# Substitutions in a minibinder against a Eubacterium head fiber protein

The target is the head fiber protein from Eubacterium, possibly a single domain of it: MLSISTQKACKIIKALGGNPDALPDRMPETLLDETVRLISESAGGSSYVLPAATAQALGGVKKAAAVADLSDAPTKENFNALLASLRAAGILSE

The starting binder is: GPSDDDDPDSPNGLIRRFKRKARRNLALARRALKGLSAAEKRVKRNIKAIKALPKKSKAAKALLARHLKILKNIKKNKKRIKKAIKLLKDVIA

This is the structural model for those sequences.
């Protein structure tokens, strides 16, 4: 029974991408601890969390760069700055 | 005797301890699978949003490539965990 359970625990380690031959022994505690470690690594932890700033800035948003509101009547330069912002965001063709 | 059957170091006690820890590992693996599934949804949503851009900058193309690699790793790890869950259920039975 324990030998069969040990064999099954080694199969679990292999399924999780581990190597039971790299362990110091085949004691039940060693095998079950390695299984915990491998499950935790397979879960990825924080490695699947993208930086919030990068995800928000580039995560599929079609946002032009901010253009400040005008305090006076628009000039040619103000309008061209708006067009440049829209082109940089890919909203307008070149 | 009956006290020997309740001894944690007896053969029956060692089997019960092993199965109990296997049940804890199964619960851990199920939680990991749930977390990976949630991460997969988030990554797929971002990929869809990046692909919907009409023109992609170099930064957006690099971000897409990073998301695709993360998705591949999530799918690989989900497969590993699903196989481990099947084997853990067999150990517990």
């Amino acid at each position: 029974m324990l030998s069969i359970s040990t064999q099954k625990a080694c199969k679990i380690i292999k399924a999780l991408g581990g190597n039971p031959d790299a362990l110091p022994d085949r004691m039940p505690e060693t095998l079950l601890d390695e299984t915990v470690r491998l499950i935790s690594e397979s879960a990825g932890g924080s490695s699947y969390v993208l930086p919030a700033a990068t995800a928000q800035a580039l995560g599929g948003v079609k946002k032009a760069a901010a253009v400040a509101d005008l305090s006076d009547a628009p000039t040619k330069e103000n309008f061209n700055a708006l067009l440049a912002s829209l082109r940089a965001a890919g909203i307008l063709s070149e | 005797g009956p006290s020997d059957d309740d001894d944690p170091d007896s053969p029956n006690g060692l089997i019960r301890r092993f199965k109990r820890k296997a049940r804890r590992n199964l619960a851990l693996a199920r939680r990991a699978l749930k977390g990976l599934s949630a991460a997969e949804k988030r990554v797929k949503r971002n990929i869809k949003a990046i692909k919907a851009l009409p023109k992609k900058s170099k930064a957006a193309k690099a971000l897409l490539a990073r998301h695709l690699k993360i998705l591949k790793n999530i799918k690989k790890n989900k497969k590993r965990i699903k196989k481990a869950i099947k084997l853990l259920k067999d150990v517990i039975a």

All structures here are computer models, and every effect on binding is predicted from them rather than measured.

1. Leu53Asp leaves predicted binding about the same. In the binder's loop, leucine only grazes target Gly60. Aspartate rests against target Leu58 instead, while binder Leu63 loses its own contact with that residue, so the changes may cancel. The starting design remains the running best.

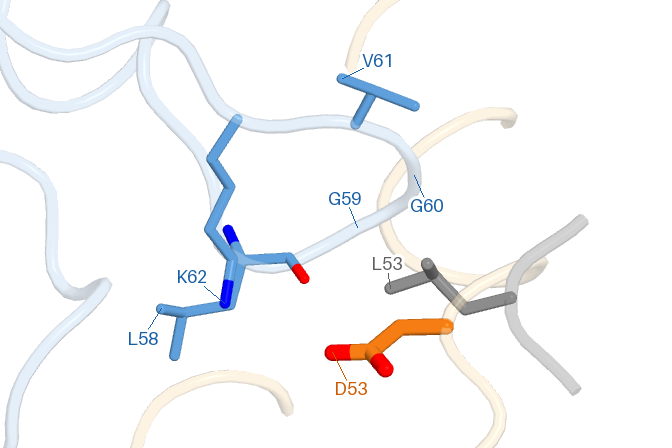
Leu53Asp near target Leu58 to Lys62, with the old side chain in gray, the new one in orange and target residues in blue. Only one of the repeated predictions is pictured each time, with dashes for its possible hydrogen bonds; the description keeps to bonds found in a majority of the models.

2. Lys21Val is expected to reduce affinity. From the binder's first helix, lysine forms salt bridges with target Glu29 and Asp33 and lies against Leu32. The valine variant cannot be placed reliably on the target, plausibly because a short, uncharged side chain has nothing to offer this acidic patch. Lys21 stays.

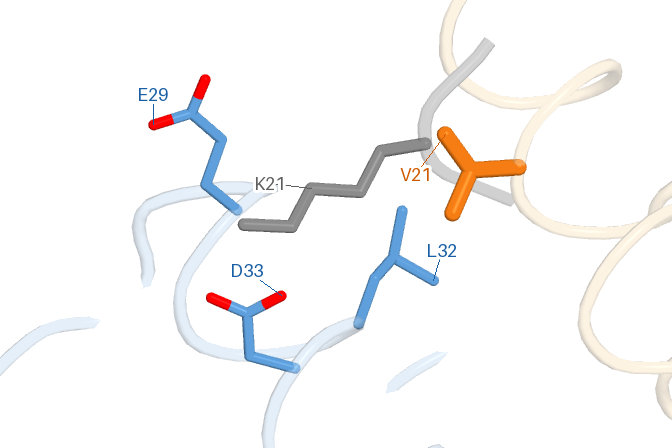
Lys21Val with target Glu29, Leu32 and Asp33.

3. Asp90Glu, in the second helix, has a neutral predicted effect. Either acid pairs with target Lys8, so the extra methylene seems to add little. Elsewhere, binder Leu14 parts from target Leu2 and binder Lys21 from target Glu29. The substitution is not kept.

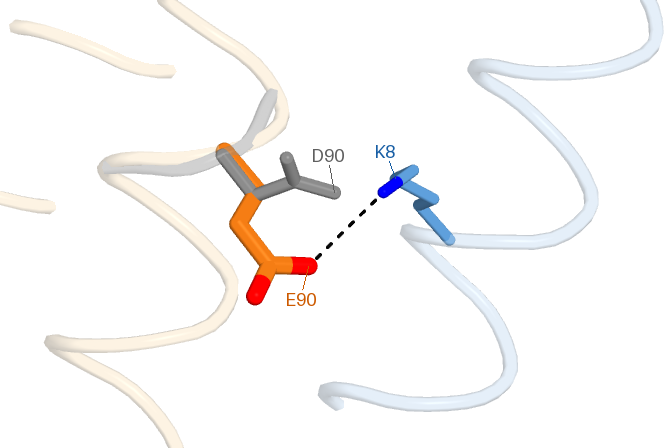
Asp90Glu beside target Lys8.

4. With Phe18His, predicted binding is stronger. Phenylalanine, on the first helix, touches target Ser5, Ala9, Pro28 and Leu32. Histidine retains Pro28 and Leu32, meets Ile4 and Glu29, and hydrogen-bonds to Ser3. Binder Ile15 and Val91 also gain contact with target Ser3 and Ile4, respectively, although binder Leu14 leaves target Leu2. A smaller, polar ring may better suit this partly polar surface. This variant becomes the running best.

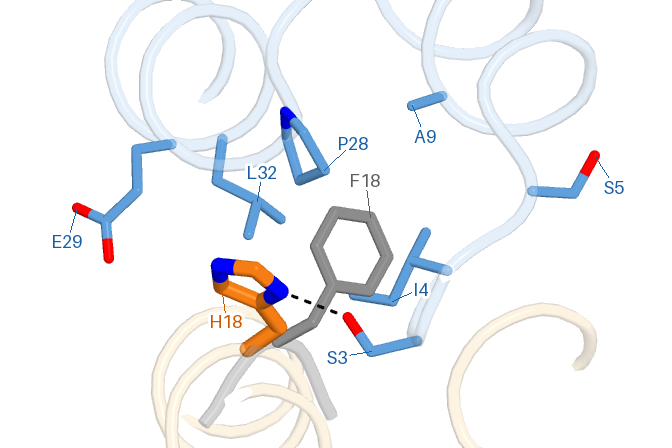
Phe18His among target Ser3, Ile4, Ser5, Ala9, Pro28, Glu29 and Leu32.

5. Leu87Phe is predicted to diminish binding sharply. Leucine sits on the second helix against target Lys11 and Ile12, and with phenylalanine no dependable bound arrangement emerges. Both side chains are hydrophobic, so the likely problem is fitting a larger, rigid ring against the target helix. Leu87 is retained.

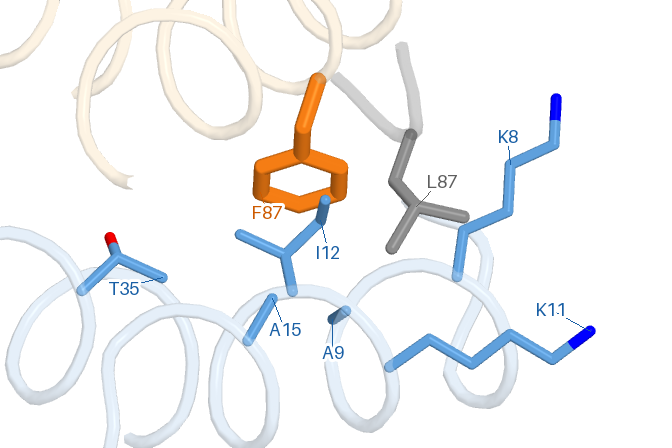
Leu87Phe with target Lys8, Ala9, Lys11, Ile12, Ala15 and Thr35.

6. Asn25Ile makes little difference to predicted affinity. On the first helix, asparagine hydrogen-bonds to the backbone of target Leu32 and touches Thr35, whereas isoleucine makes nonpolar contact with Leu32 and Val36. Losses elsewhere may offset that packing: binder Ala29 and Ile81 leave target Ile39, and binder His18 loses its bond to target Ser3. The running best is unchanged.

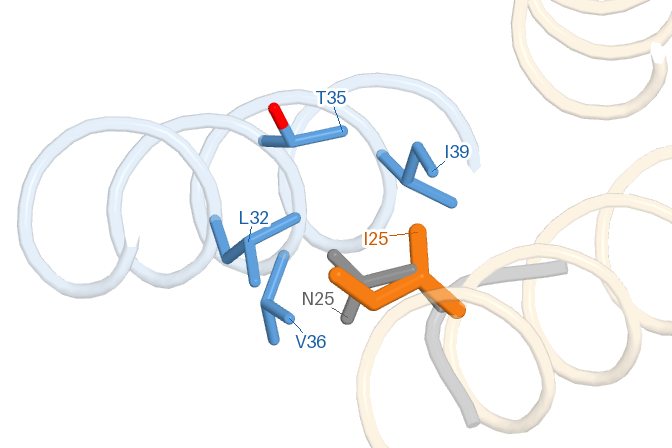
Asn25Ile near target Leu32, Thr35, Val36 and Ile39, with the old binder superposed on the new pose.

7. Ala29Gly/Asn77Ile has a strongly negative predicted effect. In the running best, Ala29 on the first helix touches target Ile39, while Asn77 on the second hydrogen-bonds to target Tyr48 and the backbone of Ser42. The variant's placement is uncertain. Glycine could loosen the helix, and an isoleucine side chain cannot make those bonds, but this step does not separate the two effects. Both substitutions are dropped.

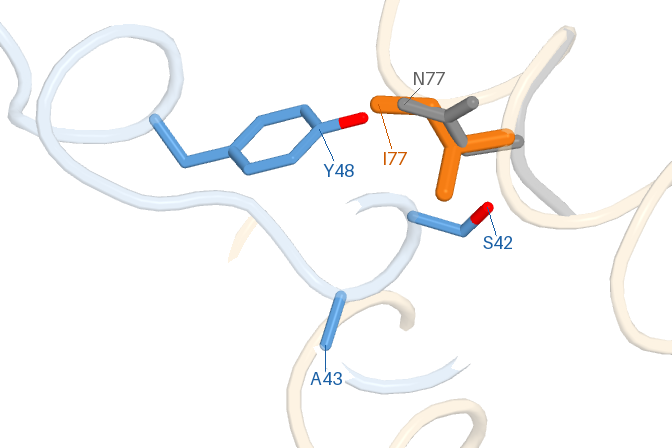
Asn77Ile near target Ser42, Ala43 and Tyr48, with the variant superposed on the earlier design's pose.

8. The Leu36Gln variant is expected to be a weaker binder. Leucine, on the first helix, lies against target Ala43 and Tyr48. Glutamine hydrogen-bonds to the backbone of Ser42 and Ala43, but the binder shifts, separating its His18 from target Ser3 and its Ile81 from target Ile39. The new bonds apparently do not repay the lost packing, and Leu36 stays.

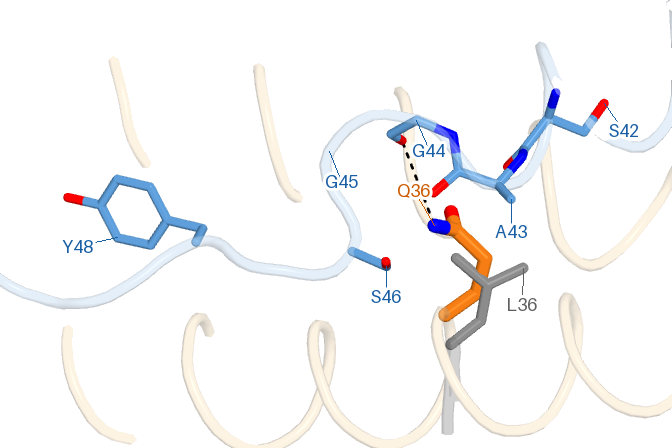
Leu36Gln alongside target Ser42 to Ser46 and Tyr48.

9. With Lys21Arg, predicted binding holds steady. Arginine reproduces lysine's salt bridge to target Asp33 and its contact with Leu32, though binder Arg17 loses target Glu29 and binder Ile74 loses target Tyr48. Taken with the valine in step 2, this suggests that the site needs a long, positively charged side chain and accepts either one. The running best keeps lysine.

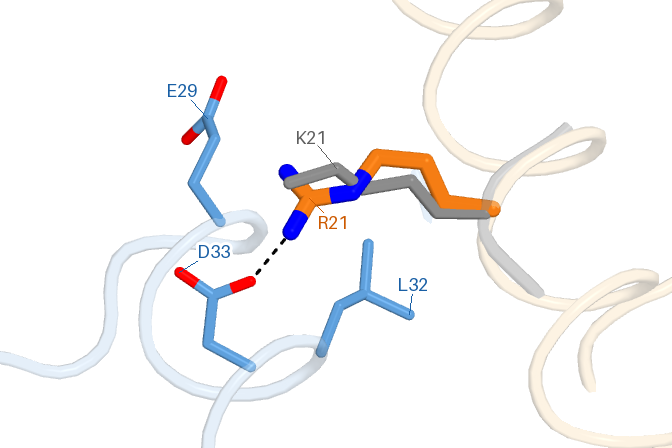
Lys21Arg with target Glu29, Leu32 and Asp33.

10. Ala39Gln is expected to leave affinity much as it is. This first-helix alanine has no consistent partner, while glutamine reaches target Ser46 and bonds to its backbone. Binder Ile74 meanwhile loses contact with target Tyr48. The new hydrogen bond may do little more than replace one to water, and the substitution is set aside.

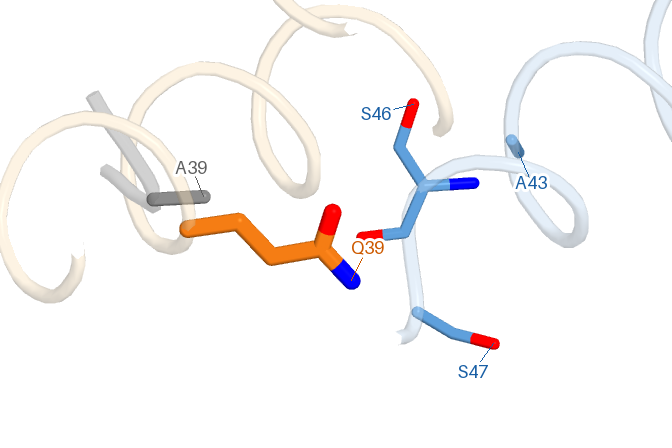
Ala39Gln near target Ala43, Ser46 and Ser47.

11. For Arg80Met, predicted binding is much weaker. Arginine, on the second helix, leans on target Ala15 and Leu16, and the methionine variant finds no convincing position on the target. Methionine could in principle supply similar packing, and arginine shows no salt bridge to the target, so the contacts do not explain a loss this large. Arg80 remains.

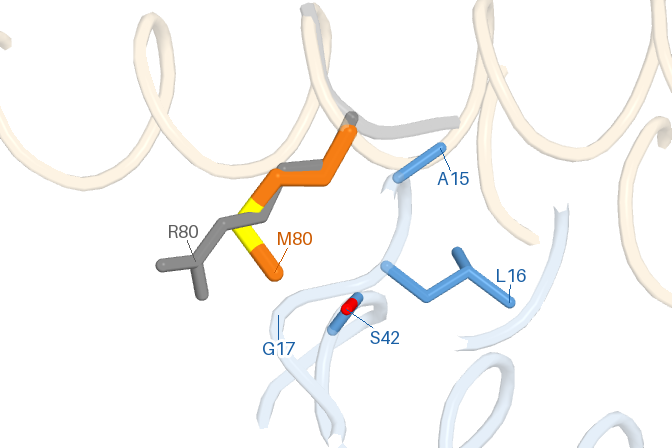
Arg80Met near target Ala15, Leu16, Gly17 and Ser42, with the variant overlaid on the earlier design's pose.

12. Val91Tyr is predicted to boost binding. Near the end of the second helix, valine touches target Ile4 and Lys8. Tyrosine keeps Lys8 and extends to Ser5, Ala9 and Leu32, all of which binder Phe18 once contacted, so its ring may fill room left by step 4. Binder Ile15 and His18 lose their hold on target Ser3, suggesting that the histidine's hydrogen bond is dispensable. Tyr91 joins His18 in the running best.

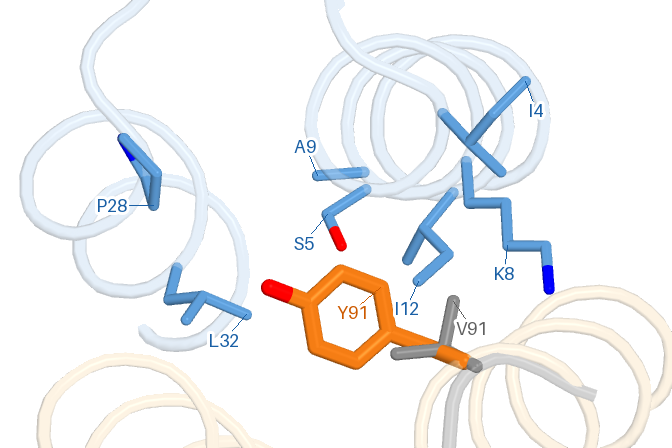
Val91Tyr among target Ile4, Ser5, Lys8, Ala9, Ile12, Pro28 and Leu32.

13. Asn25Ile/Asn46Asp is expected to enhance affinity. Ile25 again trades a backbone hydrogen bond for packing against target Leu32 and Val36, and binder Ala29 and Ile81 again leave target Ile39. Farther along the first helix, Asn46 only brushes target Leu50, whereas aspartate hydrogen-bonds to Tyr48. Since Asn25Ile alone is neutral in step 6, that new bond is a plausible contributor. However, Asn46Asp is untested alone and Tyr91 is now present, so the gain can only be assigned to the pair. Both are carried forward.

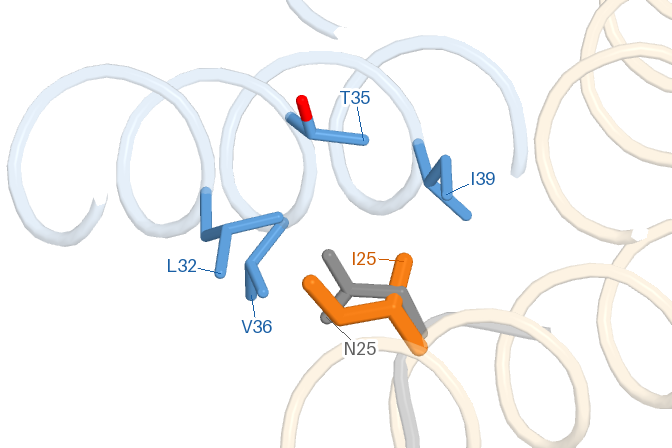
Asn25Ile with target Leu32, Thr35, Val36 and Ile39.

14. Gly35Ser/Leu63Gln brings no appreciable change in predicted binding. Position 35, on the first helix, skims target Ser46 with either residue. On the second helix, Leu63 scarcely reaches target Pro51, while glutamine contacts Ala57 and Leu58 and bonds to the latter's backbone. Binder Arg80 also picks up target Ala15. These additions, mostly peripheral, seem to matter little, and neither substitution is kept.

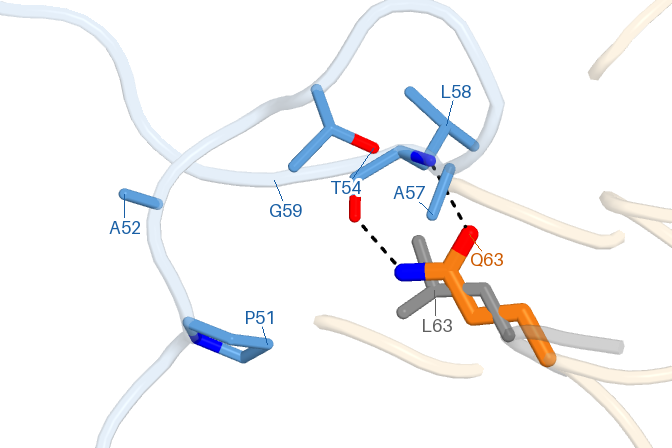
Leu63Gln near target Pro51, Ala52, Thr54, Ala57, Leu58 and Gly59.

15. Ala39Gln, made on the current running best, again has a neutral predicted effect. Alanine by now rests on target Ser46, and glutamine makes only glancing contact with Ala43 and Ser46. Binder Arg80 gains target Ala15, but binder Leu36 leaves target Gly45 and Ser46, and binder Arg42 loses its bond to the Ser46 backbone. Extra length seems to offer no net benefit in either setting, so Ala39 stays.

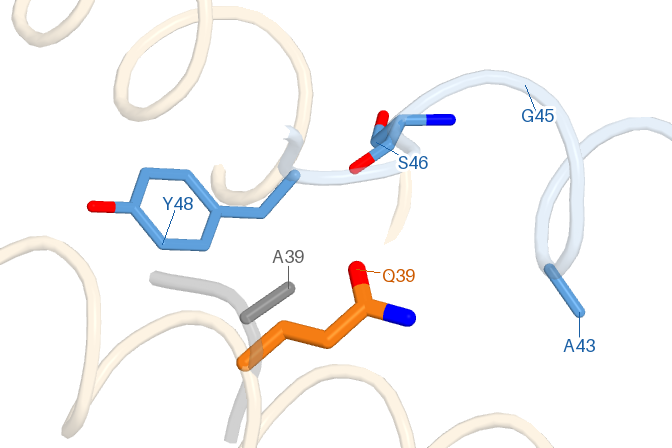
Ala39Gln with target Ala43, Gly45, Ser46 and Tyr48.

16. After Leu28Phe, predicted affinity is essentially unchanged. Leucine, on the first helix, covers target Val36 and Ile39, while phenylalanine covers Ile39 and Ser40. Binder Leu63 gains target Leu58, and binder His67 loses its packing against target Tyr48. This site appears to tolerate a ring, unlike position 87, without profiting from it. Leu28 is retained.

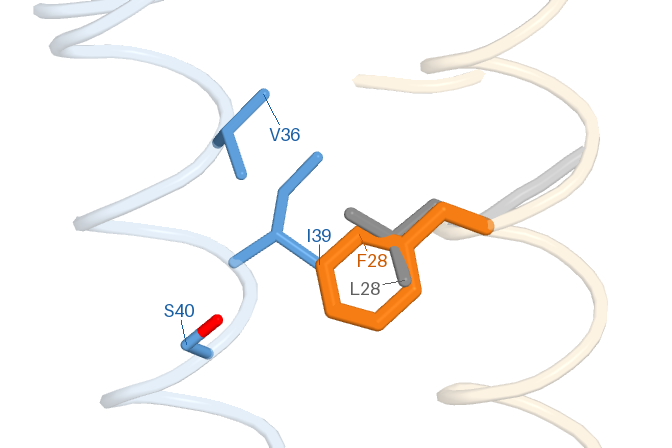
Leu28Phe beside target Val36, Ile39 and Ser40.

The best design overall comes from step 13 and carries Phe18His/Asn25Ile/Asn46Asp/Val91Tyr. Its interface is modelled with confidence, and it is expected to be a much stronger binder than the starting design.

Its sequence is: GPSDDDDPDSPNGLIRRHKRKARRILALARRALKGLSAAEKRVKRDIKAIKALPKKSKAAKALLARHLKILKNIKKNKKRIKKAIKLLKDYIA

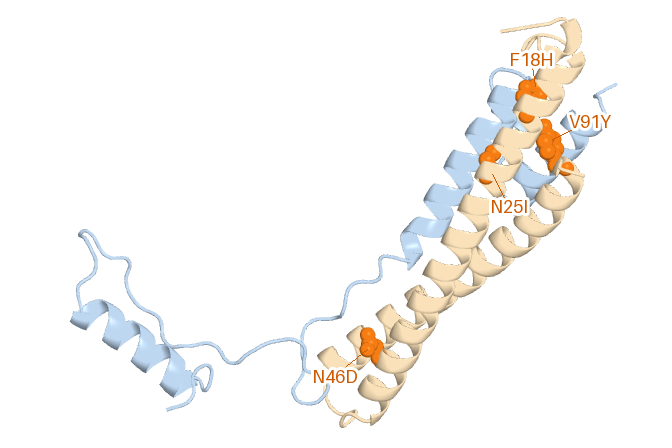
The whole final complex, with the target in pale blue, the binder in pale orange and side chains that differ from the start as orange spheres.

The predictions favor a binder whose two helices present a hydrophobic face with charged and polar residues around it. On the first helix, Ile25 and Leu28 cover target Leu32, Val36 and Ile39. Histidine is preferred to phenylalanine at 18, and lysine or arginine at 21 suits the acidic patch of target Glu29 and Asp33. Asp46, favored together with Ile25, offers a hydrogen bond acceptor to target Tyr48.

On the second helix, the models favor leucine at 87 against target Lys11 and Ile12, arginine at 80 beside target Leu16, and tyrosine at 91 reaching target Ser5, Ala9 and Leu32. Either acid at 90 pairs with target Lys8, and binder Asn77 holds the backbone of target Ser42.

The predictions argue against valine at binder position 21, glutamine at 36, methionine at 80, phenylalanine at 87, and Ala29Gly combined with Asn77Ile. They give little reward for the added peripheral contacts at positions 39, 53 and 63.